A phenylalanine on a strand, just after a pair of glycines, was the most distinctive residue of the site on this target, an unannotated protein from Actinomycetota. Around it lay an acidic loop, a histidine-bearing helix and several basic side chains.

The target, possibly one domain of that protein: MIDNGGFHRIVGRQSLDIIKTGGFKVGAGEVETALLGHPSVEEVAVVGLPDGDLGQRIVAFVVGHDVQPQQLIDHVATLLNAHKRPREVRVVDELPRNAMGKVQKKLLH

The starting minibinder, of 94 residues: DEELIEFLLRNLNTKRAVLRFMLEQFGDEFDYDYVSGLSAEEIKRIIRRMTGDEDLQIDPGYSSRDLLIHLYFYIHYGIINEATRYFRRFIRNN

The predicted pose of the binder on its target:
């Protein structure tokens, strides 16, 4: 039962997380959904991290198999307007979660 | 309709006019107040950062209006090299 694959994928609160980048407001959930469409991605959390020129840059923390960060960035660029693509993809072993199983985006740094 | 978009942009002669056009095109996803406060240098840095081309040659004579049009093409067309090429073609044909 446990570890039967991607059915345990958990994403952050999609409609509530807004990243302000380069003068645009980008929903983290929209980027997360696009990334989850890629077969190498099992879990994802998208955050805005500080950026000196953009205000915030879009960074995706990804759990998956044979993840190629640039391929994921390009994948999002085929689905969404170019400014919504992650500037950076970080492959991690797991996402930090609280006791309720929610991803703790504040711990993604 | 690319021809209509180009026609409209050529007739938007001020920074404010382009900002209003962008607000109409992108709605509440466009942070009008934030962008309206940006200097030409800040807009250049955004373009370079978003395209990933820190060496992108930007004509020092481009106004904030021109730079916002460049940013619009980048956002609208979604393909970095195409948007830059399209902007340069747009300016050349002015």
């Amino acid at each position: 039962m446990i570890d039967n694959g991607g059915f345990h994928r958990i994403v952050g609160r999609q409609s509530l997380d807004i990243i302000k980048t380069g003068g645009f407001k980008v929903g983290a959930g929209e980027v997360e959904t696009a990334l989850l469409g890629h077969p190498s991605v099992e879990e994802v959390a998208v955050v805005g991290l500080p950026d000196g020129d953009l205000g915030q840059r879009i960074v995706a923390f990804v759990v998956g198999h044979d993840v190629q960060p640039q391929q994921l960035i390009d994948h999002v660029a085929t689905l969404l307007n170019a400014h919504k693509r992650p500037r950076e993809v970080r492959v991690v072993d797991e996402l930090p979660r609280n006791a309720m199983g929610k991803v703790q985006k504040k711990l993604l740094h | 309709d690319e021809e209509l978009i180009e026609f409209l942009l050529r007739n938007l002669n001020t920074k404010r006019a382009v900002l209003r056009f962008m607000l109409e095109q992108f709605g509440d996803e466009f942070d009008y107040d934030y962008v309206s406060g940006l200097s030409a240098e800040e807009i250049k840095r955004i373009i370079r950062r978003m395209t990933g081309d820190e060496d992108l040659q930007i004509d020092p004579g481009y106004s904030s209006r021109d730079l916002l049009i460049h940013l619009y093409f980048y956002i609208h067309y979604g393909i970095i090299n195409e948007a830059t090429r399209y902007f340069r073609r747009f300016i050349r044909n002015n």

All structures and binding effects were computed, not measured, and may be mistaken. Each mutant was made from the running best and compared with it, and its edits were carried forward only if it ranked better.

## Mutant 1

The binder received E29Q, R49E and I75L. Glu29 had formed a salt bridge with target Lys84, Arg49 another with target Asp51, and Ile75 had rested against target Phe24 and His83. The mutant ranked far worse than the start. It could not be placed reliably, perhaps because those bridges were removed and Glu49 would face an acidic loop.

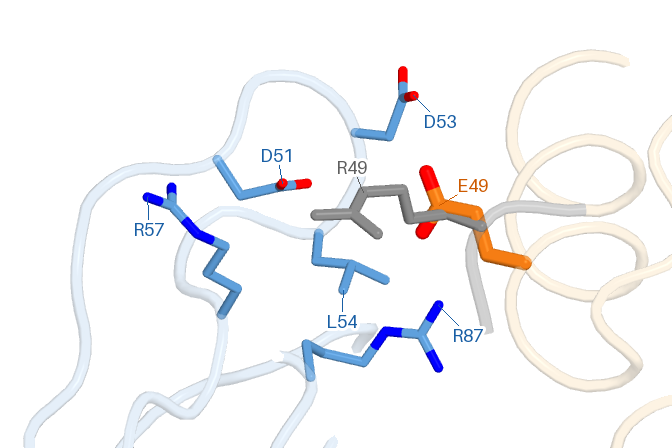
R49E laid onto the earlier pose, with the old side chain gray, the new one orange, and target Asp51, Asp53, Leu54, Arg57 and Arg87 blue. Each close-up shows one of several predicted models, with close polar atoms joined by dashes; the text follows the consensus of the predictions, so the two can differ.

## Mutant 2

F30M and Y74E replaced aromatic binder residues: Phe30 had lain against target Phe24, while Tyr74 had touched target Ala82 and His83 and hydrogen-bonded to Arg85. The modelled interaction became much weaker. No dependable pose emerged, plausibly because neither replacement offered a flat packing surface.

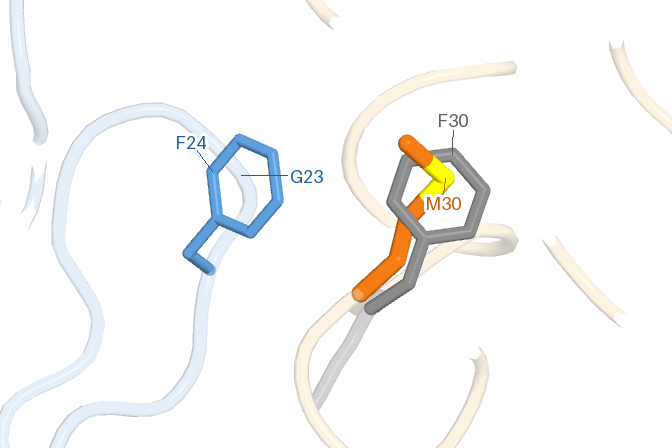
F30M beside target Gly23 and Phe24.

## Mutant 3

D28S, E29Q and G52R altered the binder's loops. Asp28 had grazed target Lys25, Glu29 had paired with target Lys84, and Gly52 had brushed target Arg87. The result was far inferior by the score, and its placement uncertain. A more positive binder surface probably suited these basic neighbours poorly.

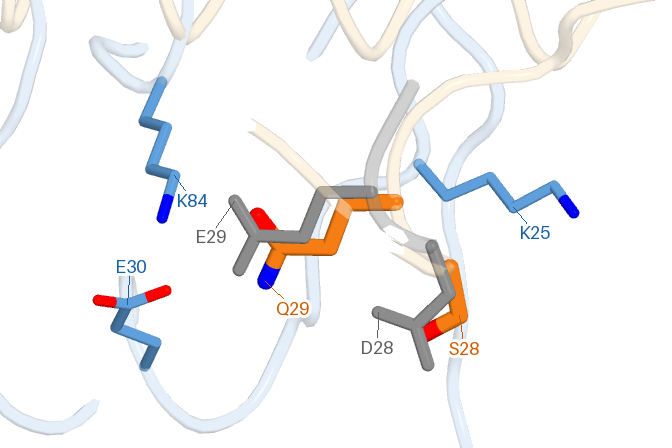
E29Q and D28S on the earlier pose, with target Lys25, Glu30 and Lys84.

## Mutant 4

R49K and M50L changed the binder's fourth helix, where Arg49 had bridged to target Asp51 and Met50 had nestled against target Gly22, Leu54 and His83. This mutant ranked much worse and lacked a reliable pose. Since charge and hydrophobicity were preserved, side-chain reach or shape may have mattered.

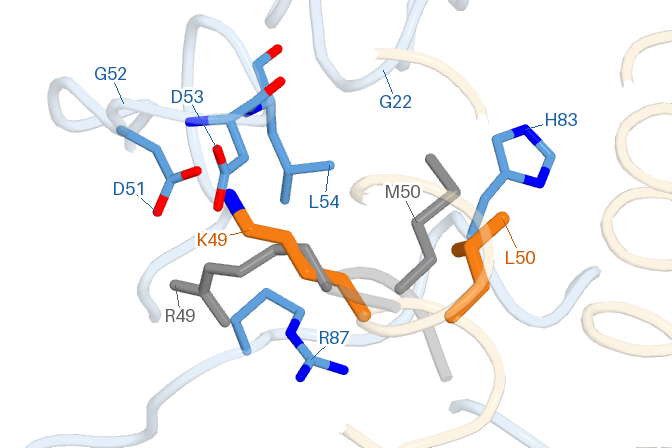
R49K and M50L on the earlier pose, near target Gly22, Asp51, Asp53, Leu54 and His83.

## Mutant 5

D28F and L71A replaced binder residues in only light contact, Asp28 with target Lys25 and Leu71 with target Gly22 and Phe24. The modelled interaction weakened greatly, leaving no trustworthy pose. Such faint contacts explained little, although alanine might have left a cavity beside the interface.

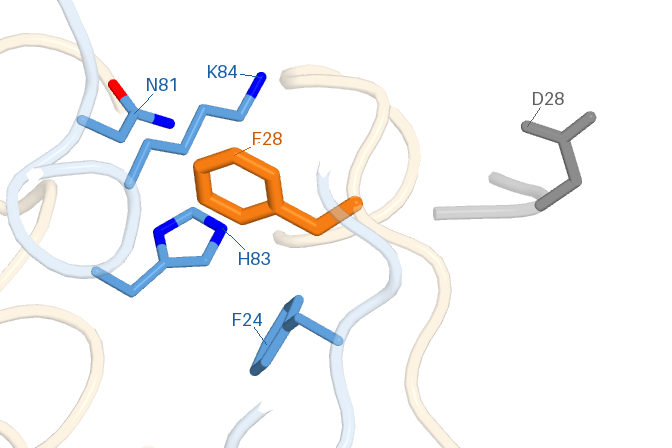
D28F on the earlier pose, with target Phe24, Asn81, His83 and Lys84.

## Mutant 6

E29N and F30A shortened adjacent binder residues. Glu29 had bonded to the backbone of target Lys25 besides pairing with Lys84, and Phe30 had met target Phe24. By the score, the mutant was far inferior. Its position was unresolved, as might follow from stripping one loop of both a charge and a ring.

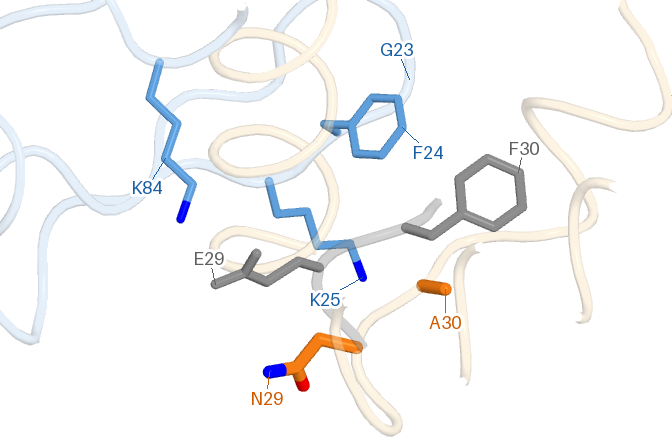
E29N and F30A on the earlier pose, with target Gly23, Phe24, Lys25 and Lys84.

## Mutant 7

L23Y and H76M replaced binder Leu23 and His76, in the second and fifth helices, neither of which had consistently touched the target. The mutant ranked better and became the running best. Tyr23 still made no lasting contact, Met76 grazed target Asn81, and binder Ile75 gained a backbone hydrogen bond with target Ala82. The fifth helix may have settled more favorably, though neither edit was tested alone.

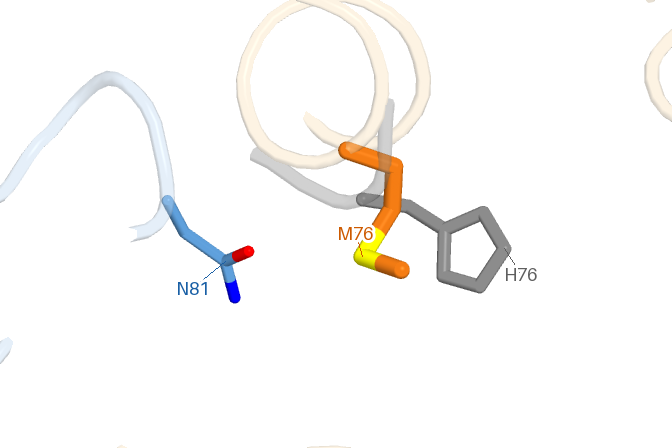
H76M beside target Asn81.

## Mutant 8

Y74L and M76Q both fell in that helix. Tyr74 had leaned on target Ala82 and hydrogen-bonded to Arg85, while Met76 had just reached target Asn81. The modelled interaction grew far weaker, with no convincing pose. Leucine's lack of a ring and a hydroxyl was one possible cause.

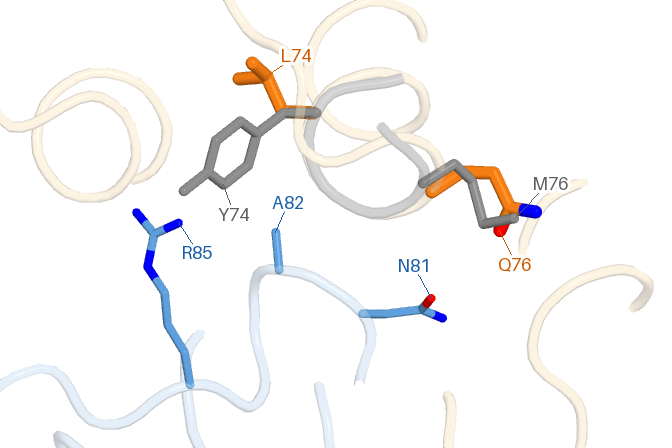
Y74L and M76Q on the earlier pose, with target Asn81, Ala82 and Arg85.

## Mutant 9

R49M, M50V and I75V were combined in the binder. Arg49 had paired with target Asp51, Met50 had covered target Gly22, Leu54 and His83, and Ile75 had touched target Phe24, Asn81 and His83. The mutant ranked far below the running best and could not be positioned with confidence. Losing the salt bridge while shortening hydrophobic side chains probably spoiled the fit.

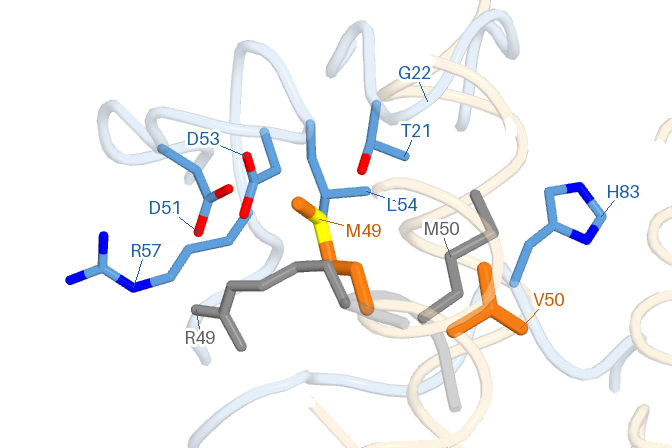
R49M and M50V on the earlier pose, near target Gly22, Asp51, Asp53, Leu54 and His83.

## Mutant 10

R45L and I46V replaced binder Arg45, which had formed a salt bridge with target Asp53, and Ile46, which had sat against target Gly22. The outcome was far inferior by the score. Val46 still met Gly22, but Leu45 only skimmed Asp53, and the backbone of binder Ile75 bonded to target Asn81 instead of Ala82. The lost charge pair seemed the likeliest cause, though it was not isolated.

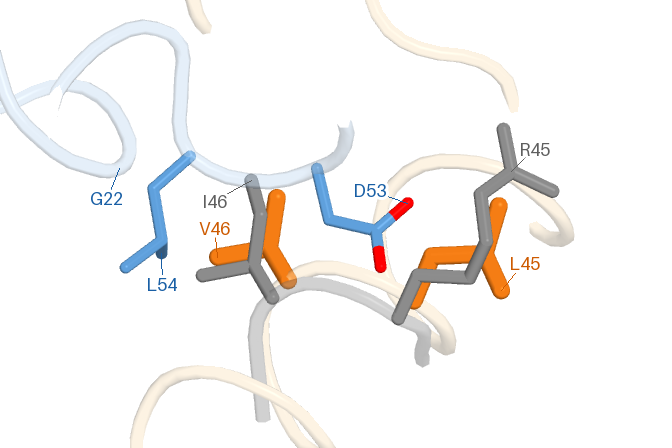
I46V and R45L with target Gly22, Asp53 and Leu54.

## Mutant 11

Of the binder residues changed by D28P, T51S and Y72F, only Asp28 had regularly touched the target, lightly, at Lys25. The modelled interaction became much weaker, and the pose was uncertain. The contacts did not explain this, but proline may have distorted the loop carrying binder Glu29 and Phe30.

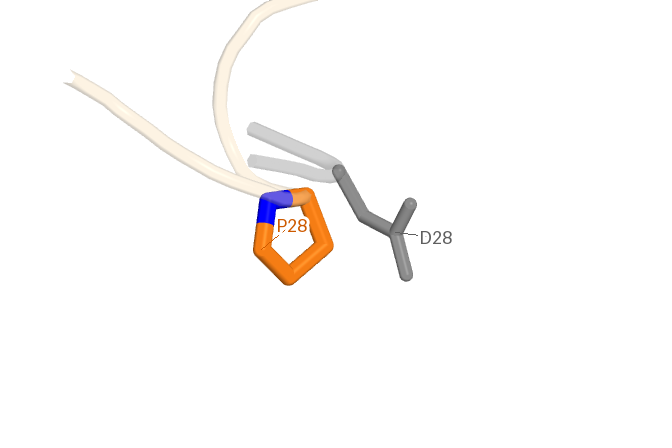
D28P on the earlier pose, with no target residue near enough to draw.

## Mutant 12

E42K and T51S altered the binder's fourth helix, where Glu42 and Thr51 had made no persistent target contact. The mutant was superior by the score, and both edits were kept. Lys42 lay against target Asp53 and hydrogen-bonded to the backbones of Gly52 and Asp53, while Ser51 brushed target Arg87. Exchanging an acid for a base beside the acidic loop plausibly helped, although serine may also have contributed.

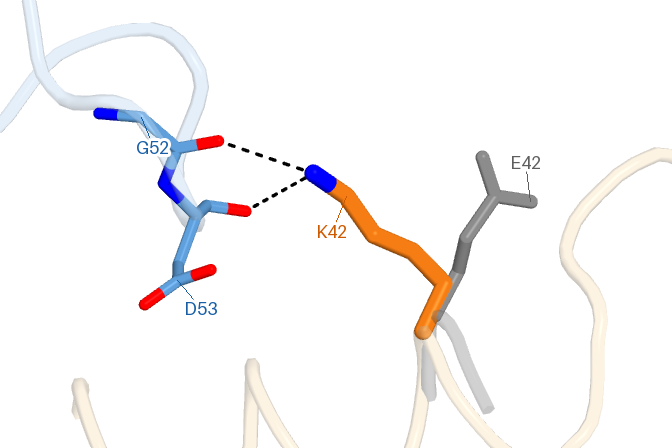
E42K beside target Gly52 and Asp53.

## Mutant 13

E29D and F30Q changed binder Glu29, which had paired with target Lys84 while lying near target Glu30, and binder Phe30, the partner of target Phe24. The mutant ranked far worse. Asp29 kept the backbone bond to target Lys25 but not the salt bridge, and Gln30 still touched Phe24. Binder Asp31 lost its packing with target Lys25, and binder Gly78 its bond to target Arg85. Aspartate was probably too short, and glutamine a poor substitute for a ring.

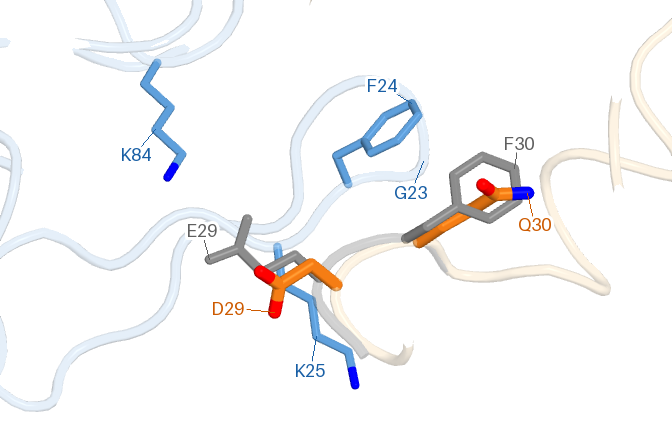
E29D and F30Q with target Gly23, Phe24, Lys25 and Lys84.

## Mutant 14

F26E and F30I replaced the binder phenylalanines that had pressed against target Phe24. The modelled interaction weakened sharply, and no reliable arrangement was found. A carboxylate would be costly to bury against that ring, and branched isoleucine may have fitted it poorly.

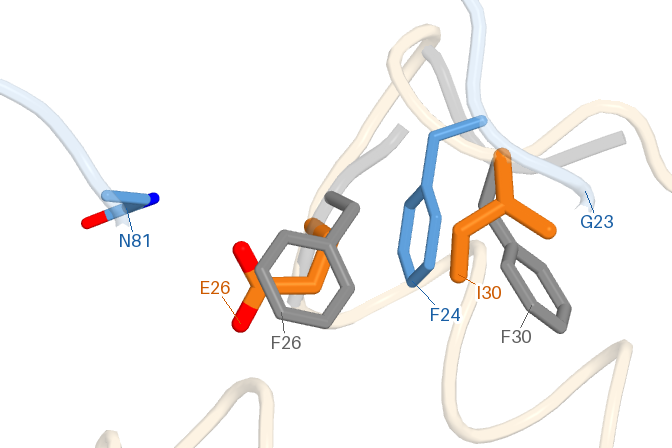
F30I and F26E with target Gly23, Phe24 and Asn81.

## Mutant 15

F7Y, R20D and I79D affected the binder's first helix, second helix and a loop, at positions without sustained target contact. The modelled interaction became stronger, making this the running best. None of the new residues held a contact either, so the interface did not explain the gain. Added negative charge might have complemented the target's basic residues from a distance.

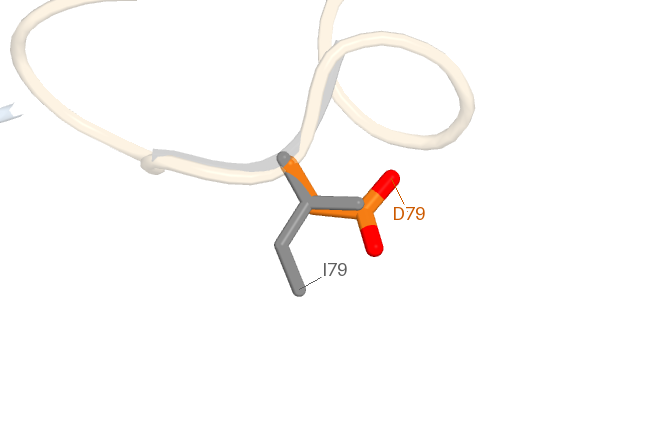
I79D, with no target residue close enough to show.

## Mutant 16

The binder received F26W, Y34H and L71M. Phe26 had rested on target Phe24, Tyr34 on target Gly23, and Leu71 had grazed Phe24. By the score, this mutant was greatly inferior. Trp26 still met Phe24, but His34 scarcely reached Gly23 and Met71 made no regular contact. Binder Lys42 lost its bond to target Asp53, while binder Arg49 gained a salt bridge there and lost its packing against target Asp51. Altered ring sizes may have shifted the whole fit.

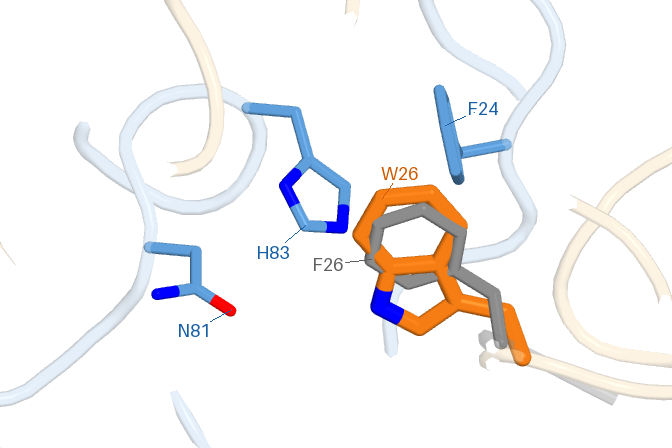
F26W with target Phe24, Asn81 and His83.

## Mutant 17

F30Q, K42D and L71W replaced binder Phe30, which had lain on target Phe24, Lys42, which had bonded to target Gly52 and Asp53, and Leu71, which had skimmed Phe24. The mutant ranked much worse. Gln30 still touched Phe24 and Trp71 met target Gly22 and Phe24, but Asp42 disengaged and binder Asp31 lost its packing against target Gly23 and Lys25. Repulsion from the acidic loop and loss of the Phe30 ring may have outweighed the new packing.

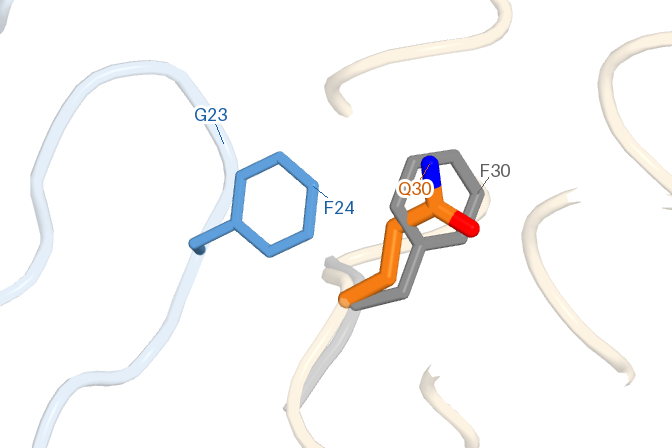
F30Q beside target Gly23 and Phe24.

## The design and its site

Mutant 15 was the overall best and ranked far better than the start, with a confidently predicted interface. It carried L23Y, H76M, E42K, T51S, F7Y, R20D and I79D, all at positions that had initially lacked consistent target contact.

Its sequence: DEELIEYLLRNLNTKRAVLDFMYEQFGDEFDYDYVSGLSAEKIKRIIRRMSGDEDLQIDPGYSSRDLLIHLYFYIMYGDINEATRYFRRFIRNN

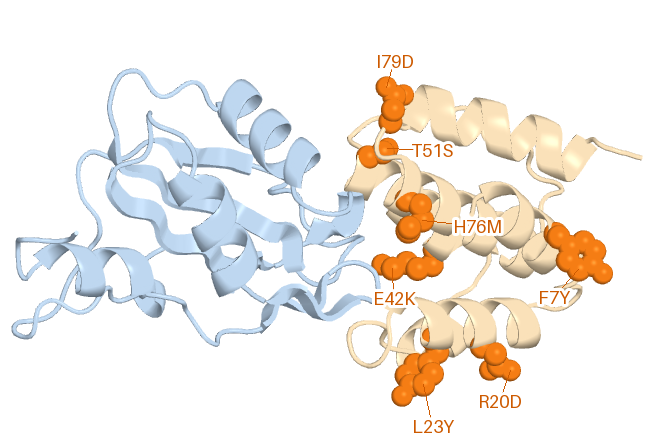
The final complex, with the target pale blue, the binder pale orange and side chains that differ from the start as orange spheres.

Because edits always came in groups, preferences at single positions remained inferences. Around target Gly22, Gly23, Phe24, Leu54, Ala82 and His83, the predictions favored a closely fitted, largely hydrophobic binder surface: aromatic Phe26, Phe30, Tyr34 and Tyr74, together with Ile46, Met50 and Ile75. Backbone hydrogen bonds from binder Glu29, Asp31 and Ile75 accompanied this packing.

They also favored long side chains of complementary charge, with binder Glu29 reaching target Lys84, and binder Lys42, Arg45 and Arg49 facing the loop bearing target Asp51 and Asp53. They disfavored acidic or neutral replacements opposite that loop, removal of the rings around target Phe24, and even conservative changes of length or shape among the main contact residues.